A phenylalanine on a strand marked this site on a bacterial M23 family metallopeptidase, in a hydrophobic patch bordered by arginines.

Target sequence: MRRRFCRCVLVCVLLTWADPRVVRASCGLNLPPRSTILNEFRRPPCPRCAGQRGIDYATSAGSELVSVARGRVSFAGQVAGTLYVVIDTGSVRVTHGGLQSISVETGEMVAVGQAVGTAGPVTYIGVRRGDWYVDPLACGVRRTRLVAEGDRDPHR

The starting design was a 65-residue minibinder with two helices joined by a loop: LNKELKEELKKMQDELQIKLELLPDAAFFLNGGDKGTYPEYNKEKKKIKKKYYRKVRKLLKKFKE

Backbone model:
């Protein structure tokens, strides 16, 4: 219409903000270096069986702990003397454990790389899809279908 | 039932569920990753449930008045 109807331009810009790139089909996580892994994931064969329900990492105690995922904080607090932050990404729930302190609250939205507290000497990352534990490394390996499974770009 | 009451109960139940799901991992973290019987597991589970029921009871009293 006239130049005073910049709303058509704004609508086009707003439509591009709903970019299909924001796909919830993968659980891509910005995980710590594999060289820092102390205990790998080992799925329990039953709900009450022994296993490793996530990955334990060596961390510098007191250092900043950042979220590996974007989402809403669904829990921030203490369980049996250990501090946890759980992030609901919409497709999976990501648990950060072994924090020395927490700097976020339940209900808060966090971005990848956003501080959620300080690390203890050992920290934990767990991933659940519904009621199932998922190997966090499997989330890091299958981020897109555009890269062939053998062609993962190594961080050199 | 009051819509606000339902939402608050859901939030409390979700918190309880998350705490109970984290409890085995917390016991592994504290006890060096052994399984089966955690010395404090049943004690911590009872504490979590007791706090939950206390909070629910307070909430129900608040909304029934």
């Amino acid at each position: 219409m006239r130049r005073r109807f910049c709303r058509c331009v704004l609508v086009c810009v707003l439509l591009t903000w709903a970019d299909p790139r924001v796909v919830r089909a993968s659980c891509g996580l910005n995980l710590p270096p594999r060289s820092t892994i102390l205990n790998e994931f080992r799925r329990p064969p039953c709900p009450r069986c022994a296993g490793q329900r996530g990955i334990d990492y060596a961390t510098s105690a007191g250092s900043e702990l950042v979220s590996v995922a974007r989402g809403r904080v669904s829990f921030a607090g203490q369980v049996a003397g250990t501090l946890y932050v759980v992030i609901d990404t919409g497709s999976v729930r990501v648990t950060h454990g072994g924090l020395q302190s927490i700097s976020v609250e339940t209900g808060e939205m966090v971005a990848v790389g956003q501080a959620v507290g300080t690390a203890g000497p050992v920290t934990y990352i767990g991933v659940r899809r519904g009621d199932w534990y998922v190997d966090p490394l499997a989330c890091g390996v299958r981020r897109t279908r555009l890269v062939a499974e053998g062609d993962r770009d190594p961080h050199r | 039932l009051n819509k606000e009451l339902k939402e608050e109960l859901k939030k409390m139940q979700d918190e309880l569920q998350i705490k109970l799901e984290l409890l085995p991992d917390a016991a592994f973290f504290l006890n060096g990753g052994d399984k089966g019987t955690y010395p404090e597991y049943n004690k911590e589970k009872k504490k979590i449930k007791k706090k939950y029921y206390r909070k629910v009871r307070k909430l129900l009293k608040k909304f029934k008045e």

All structures and binding effects described here were computed, not measured. Each mutant was built on the best design so far, called the reference, and compared with it. Changed residues always belong to the binder, and their contact partners to the target.

## Mutant 1

Glu21 to Thr replaced a salt-bridge partner of target Arg93 and Arg128, while Leu22 to Val shortened a side chain resting on Phe75, Val79, Tyr84 and Thr95. The mutant was a poorer predicted binder. Both bridges and position 22's contact with Thr95 disappeared, and either loss could have mattered.

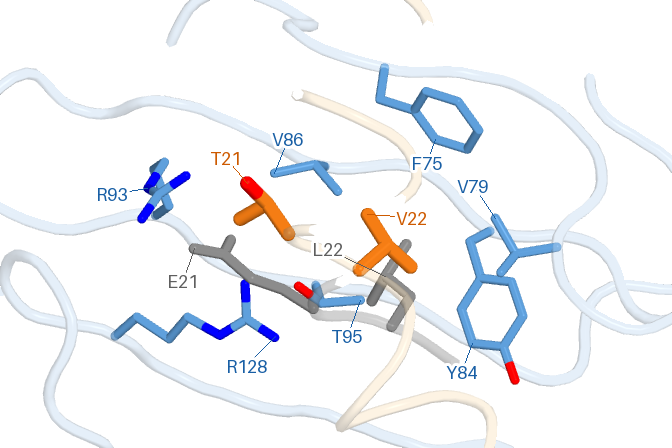
Glu21 to Thr and Leu22 to Val near Phe75, Thr95 and Arg128, with old side chains gray, new ones orange and target residues blue. Each close-up shows one of several predicted models, with close polar atoms joined by dashes; some don't hold up in repeat predictions, and the text doesn't count them.

## Mutant 2

Ile18, which touched target Ser74 and Phe75, changed to Thr, and the bridging Glu21 to Gln. Predicted binding stayed about level. Thr18 kept Phe75 and Gln21 lay against Arg128, suggesting that the salt bridges were dispensable.

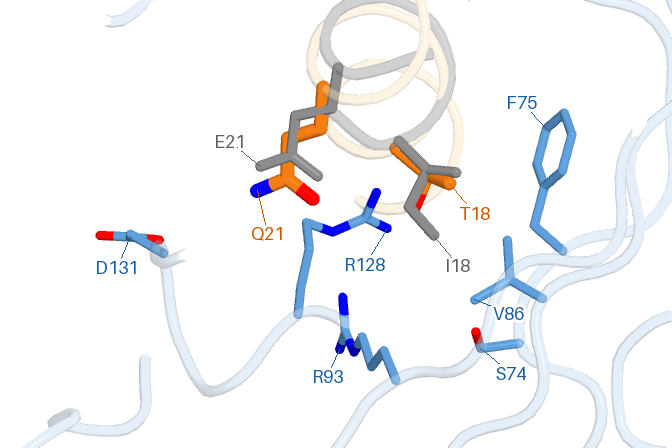
Ile18 to Thr and Glu21 to Gln near target Phe75, Arg93 and Arg128.

## Mutant 3

Glu21 to Arg reversed the charge facing target Arg93 and Arg128, and Phe29 to Leu removed a ring touching Thr82 and Gly98. This gave a far poorer predicted binder, with no reliable placement. Repulsion between arginines was a plausible contributor.

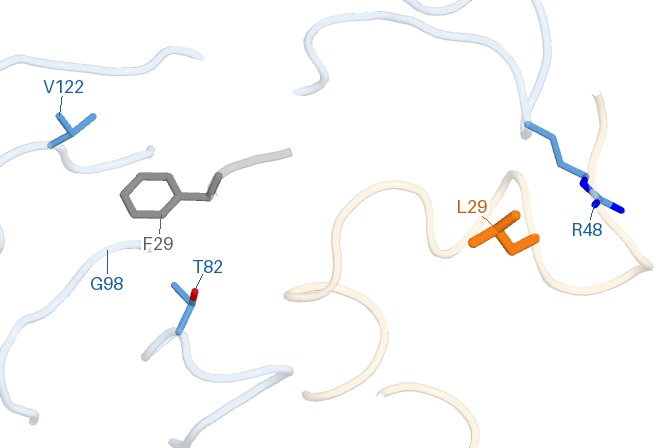
Phe29 to Leu, overlaid on the earlier pose, near target Thr82 and Gly98.

## Mutant 4

Glu15 to Asp and Leu22 to Asp altered two neighbours of target Phe75. The mutant was a much poorer predicted binder and could not be positioned confidently. Burying a carboxylate in leucine's hydrophobic seat was probably costly.

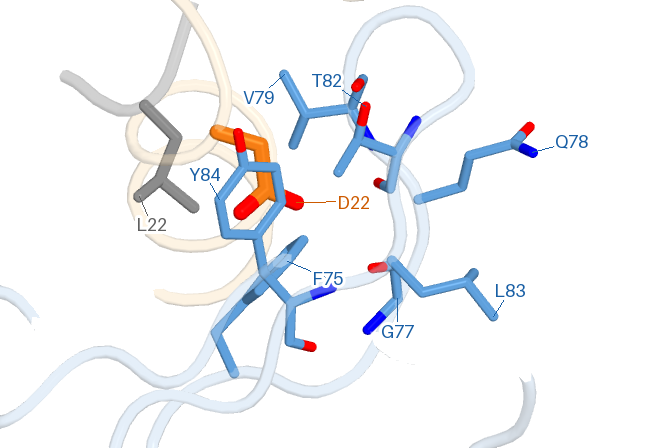
Leu22 to Asp, overlaid on the earlier pose, near target Phe75, Val79 and Tyr84.

## Mutant 5

Ala26 to Gln, Phe29 to Asn and Leu30 to Gly replaced residues touching target Tyr84, Thr82 and Ala80, respectively. A better predicted binder resulted and became the reference.

The pose shifted. Gln26 hydrogen-bonded to Thr82 and the Ala80 backbone, Asn29 to Arg53's side chain and backbone, and Gly30 to Gly51 and Gln52. Binder Phe28 also settled against Arg48 and Arg53. This largely polar network probably helped, although no single change could be credited.

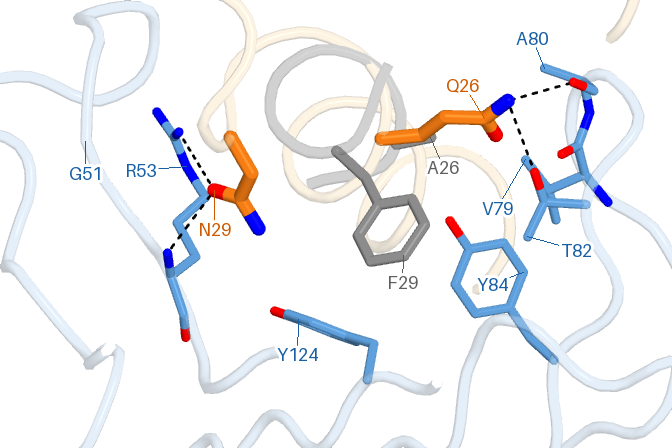
Ala26 to Gln and Phe29 to Asn near target Arg53, Ala80 and Thr82, with the old binder overlaid on the new pose.

## Mutant 6

Phe28 to Gln and Asn29 to Ser altered two partners of target Arg53. The pair made a poorer predicted binder. Gln28 kept Arg53 but lost Arg48, and Ser29, perhaps too short for asparagine's hydrogen bonds, made no lasting contact.

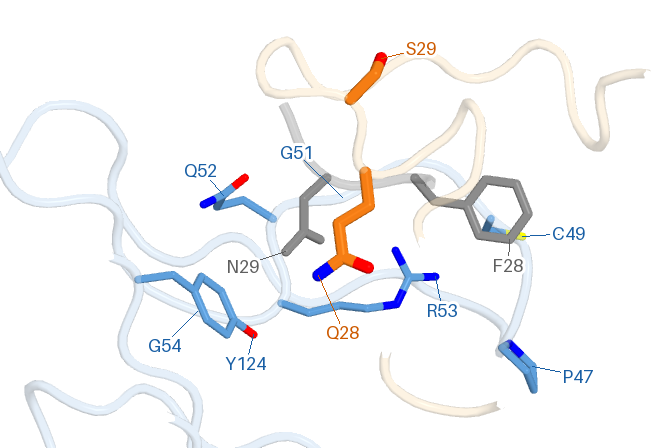
Phe28 to Gln and Asn29 to Ser near target Gln52 and Arg53.

## Mutant 7

Three changes came together: Glu15 to Leu beside target Phe75, Asn29 to Gln beside Gln52 and Arg53, and Ile48 to Glu at a marginal contact with Val79. The result was a far poorer predicted binder. Leu15 kept Phe75, Glu48 had no stable partner, and Gln29 moved to Tyr124. The longer amide may have fitted the target loop badly.

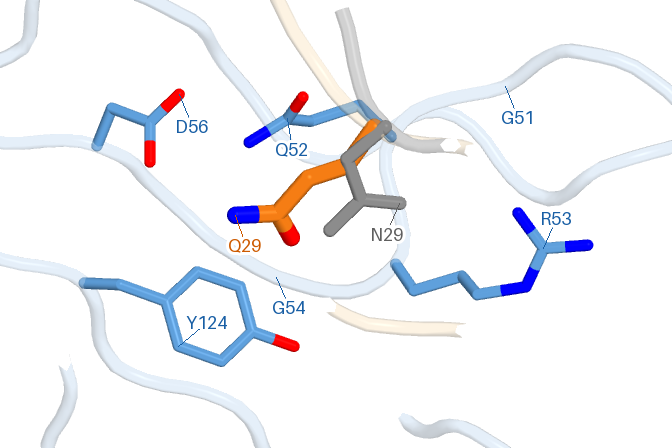
Asn29 to Gln near target Gln52, Arg53 and Tyr124.

## Mutant 8

Phe28 to His replaced the ring against target Arg48 and Arg53, and Asn29 to Asp replaced the amide bonded to Arg53. This mutant was a poorer predicted binder. In a shifted pose, His28 met Gln52 and Tyr124 while Asp29 found no steady partner, so losing hold of Arg53 probably hurt.

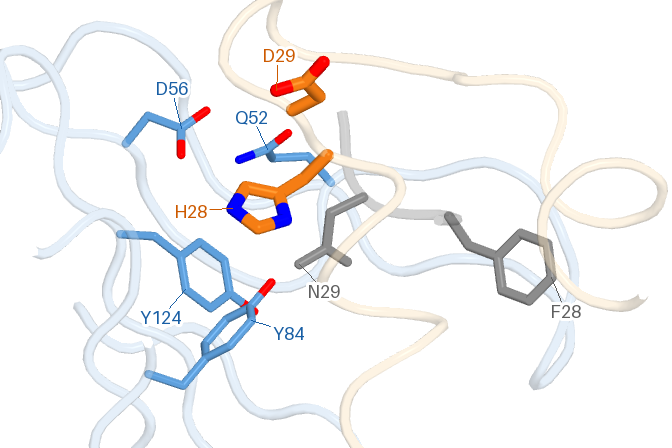
Phe28 to His and Asn29 to Asp near target Gln52 and Tyr124, with the old binder overlaid on the new pose.

## Mutant 9

In the second helix, Pro39 to Lys changed a position without regular target contact, and Glu44 to Gln neutralized a neighbour of Ala80. The mutant was a better predicted binder and was carried forward. Gln44 kept Ala80, binder Leu23 regained Val79, and Gln26 lost its Thr82 bond. These contacts did not clearly explain the gain, though removing proline may have steadied the helix.

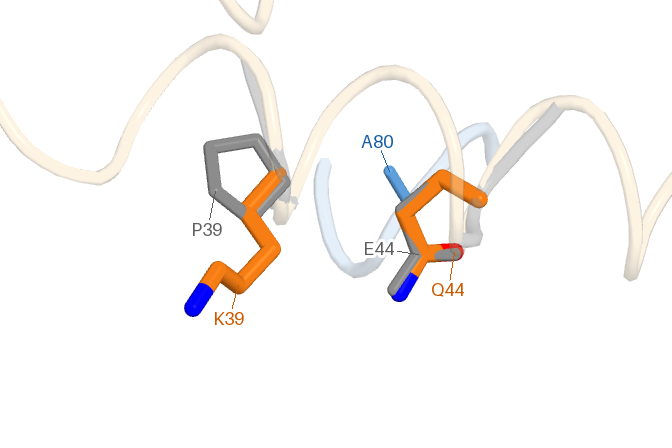
Pro39 to Lys and Glu44 to Gln, shown with target Ala80.

## Mutant 10

Ile18 to Thr and Leu22 to Gln made two residues on the target's Phe75 patch polar. A far poorer predicted binder emerged, without a dependable pose. Because Thr18 had been tolerated in mutant 2, losing the hydrophobic Leu22 was the likelier cause.

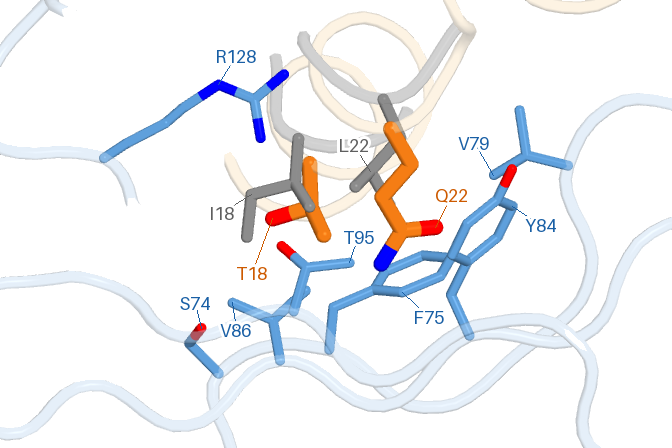
Ile18 to Thr and Leu22 to Gln, overlaid on the earlier pose, near target Phe75 and Tyr84.

## Mutant 11

Asp25 to Glu lengthened a partner of target Arg53, Tyr124 and Arg128, while Asn29 to Asp charged another partner of Arg53. The combination was a poorer predicted binder. Asp29 gained a salt bridge to Arg53, but Glu25 retained only packing against Tyr124, losses that may have outweighed the bridge.

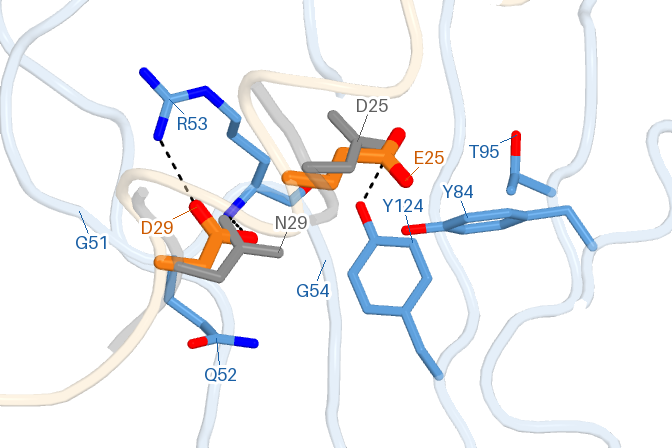
Asp25 to Glu and Asn29 to Asp near target Arg53 and Tyr124.

## Mutant 12

Glu15 to Asp and Leu22 to Arg, both at target Phe75, accompanied Gln26 to Arg beside Ala80 and Tyr84. This was a much poorer predicted binder, and no convincing complex was found. A charge in the hydrophobic patch was again suspect.

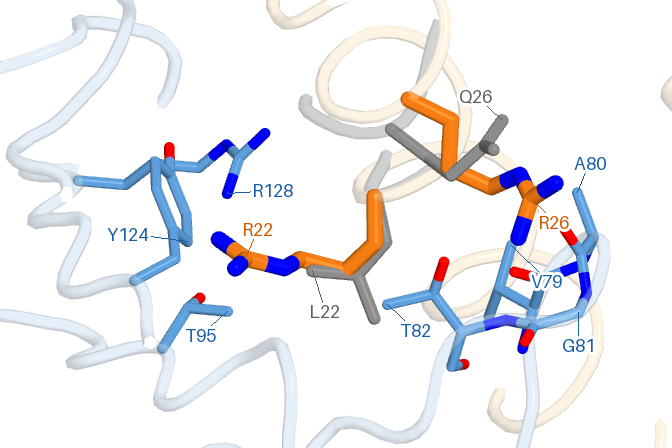
Leu22 to Arg and Gln26 to Arg, overlaid on the earlier pose, near target Val79, Ala80 and Thr95.

## Mutant 13

Phe28 to Gln and Tyr41 to Glu removed two rings from target Arg48, and Gly32 to Tyr enlarged a residue grazing Ala50. Together they gave a far poorer predicted binder. Neither Tyr32 nor Glu41 held a contact, and binder Asn29 lost Arg53. The rings or the flexible glycine may have supported the binder loop's fit.

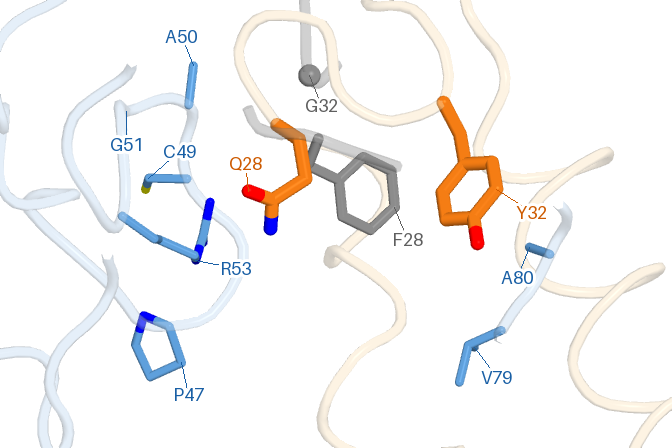
Phe28 to Gln and Gly32 to Tyr near target Ala50 and Arg53.

## Mutant 14

Glu21 to Lys reversed a charge paired with target Arg93, and Tyr41 to Thr removed a ring from Arg48. The mutant proved a far poorer predicted binder. Lys21 bridged to Asp131, but binder positions 28 and 41 both lost Arg48. Weakened loop contacts and added positive charge near arginines could both have contributed.

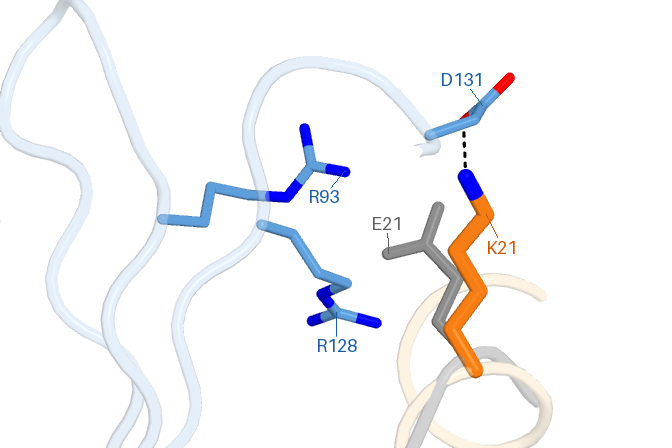
Glu21 to Lys near target Arg93, Arg128 and Asp131.

## Mutant 15

Pro24 to Arg and Asp25 to Glu changed two residues touching target Arg53, the latter also bonded to Tyr124 and Arg128. This better predicted binder became the reference. Glu25 kept those contacts and added Tyr133, while binder Gln26 hydrogen-bonded to Tyr84 and the Val79 backbone.

Arg24 sat near the like-charged Arg128, so any benefit there may have come from removing a helical proline. Glu25 had also appeared in mutant 11, suggesting that its fit depended on its neighbours.

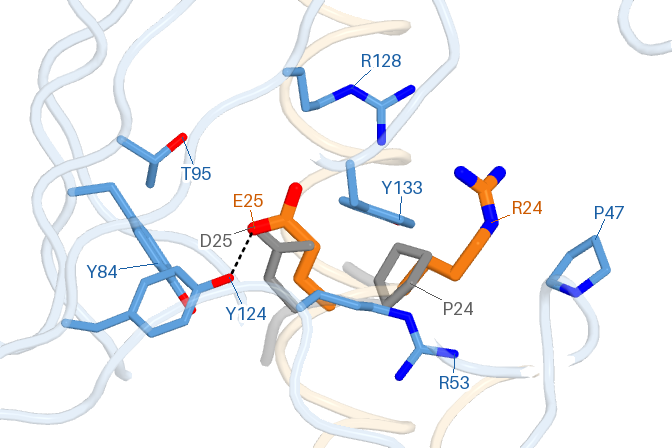
Pro24 to Arg and Asp25 to Glu near target Arg53, Arg128 and Tyr133.

## Mutant 16

Glu25 to Leu removed the carboxylate bonded to target Tyr124 and Arg128, and Asn31 to Tyr altered a backbone partner of Ala50. Predicted binding was essentially unchanged. Tyr31 only brushed Ala50, while Leu25 lay against Arg53, Tyr124 and Tyr133, where packing perhaps compensated for the lost polar bonds.

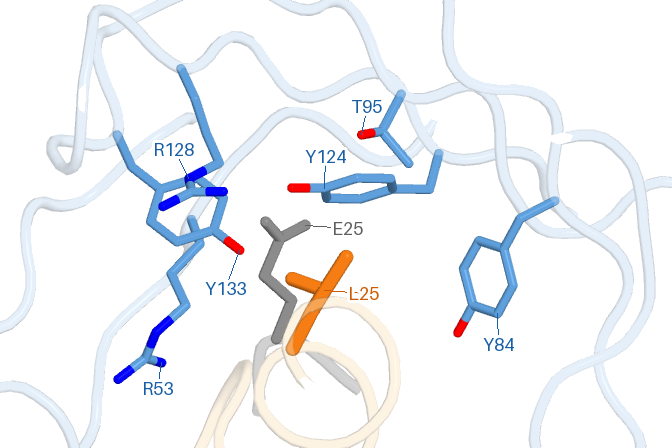
Glu25 to Leu near target Arg53, Tyr124 and Tyr133.

## Mutant 17

Leu22 to Ile reshaped the side chain in the target's hydrophobic patch, and Tyr41 to Ala removed a light contact with Arg48. The outcome was a poorer predicted binder. Ile22 missed Val86 and Ala41 had no steady partner, so either branching or the lost ring could have been responsible.

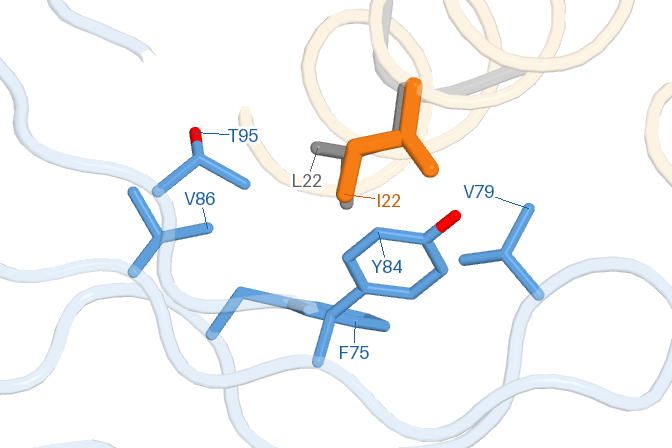
Leu22 to Ile near target Phe75, Tyr84 and Val86.

## Mutant 18

Glu21 to Asp shortened the acid bridging target Arg93 and Arg128, and Asn31 to His changed the partner of Ala50. The mutant was a comparable predicted binder, so the reference stayed. Asp21 kept both bridges and His31 only skimmed Ala50, suggesting some latitude at both positions.

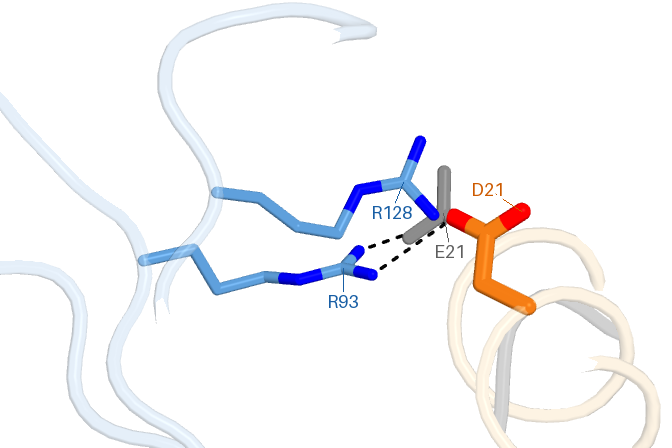
Glu21 to Asp near target Arg93 and Arg128.

## What the predictions favored

The best design was mutant 15, which also carried the changes of mutants 5 and 9 and was a far better predicted binder than the start: LNKELKEELKKMQDELQIKLELLREQAFNGNGGDKGTYKEYNKQKKKIKKKYYRKVRKLLKKFKE

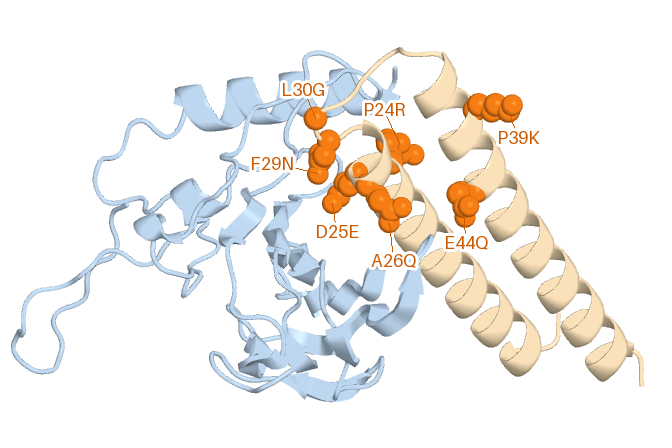
The final complex, with the target pale blue, the binder pale orange and side chains differing from the start as orange spheres.

The predictions favored a hydrophobic anchor, with binder Leu22 against target Phe75, Val79, Tyr84, Val86 and Thr95, flanked by binder Ile18 and Leu23. At the target's loop, they favored aromatic Phe28 against Arg48, the short amide of Asn29 bonded to Arg53, and Gly30 backbone-bonded to Gly51. Binder Gln26 added hydrogen bonds beside the anchor.

Binder position 21 accepted an acid or glutamine, and position 25 glutamate or leucine. Both helical prolines were replaced in improved mutants. Since changes always came in groups, the cautions remained inferences: avoid replacing Leu22, especially with polar or charged residues, placing a positive charge at 21, disturbing Asn29, or removing Phe28 or Tyr41.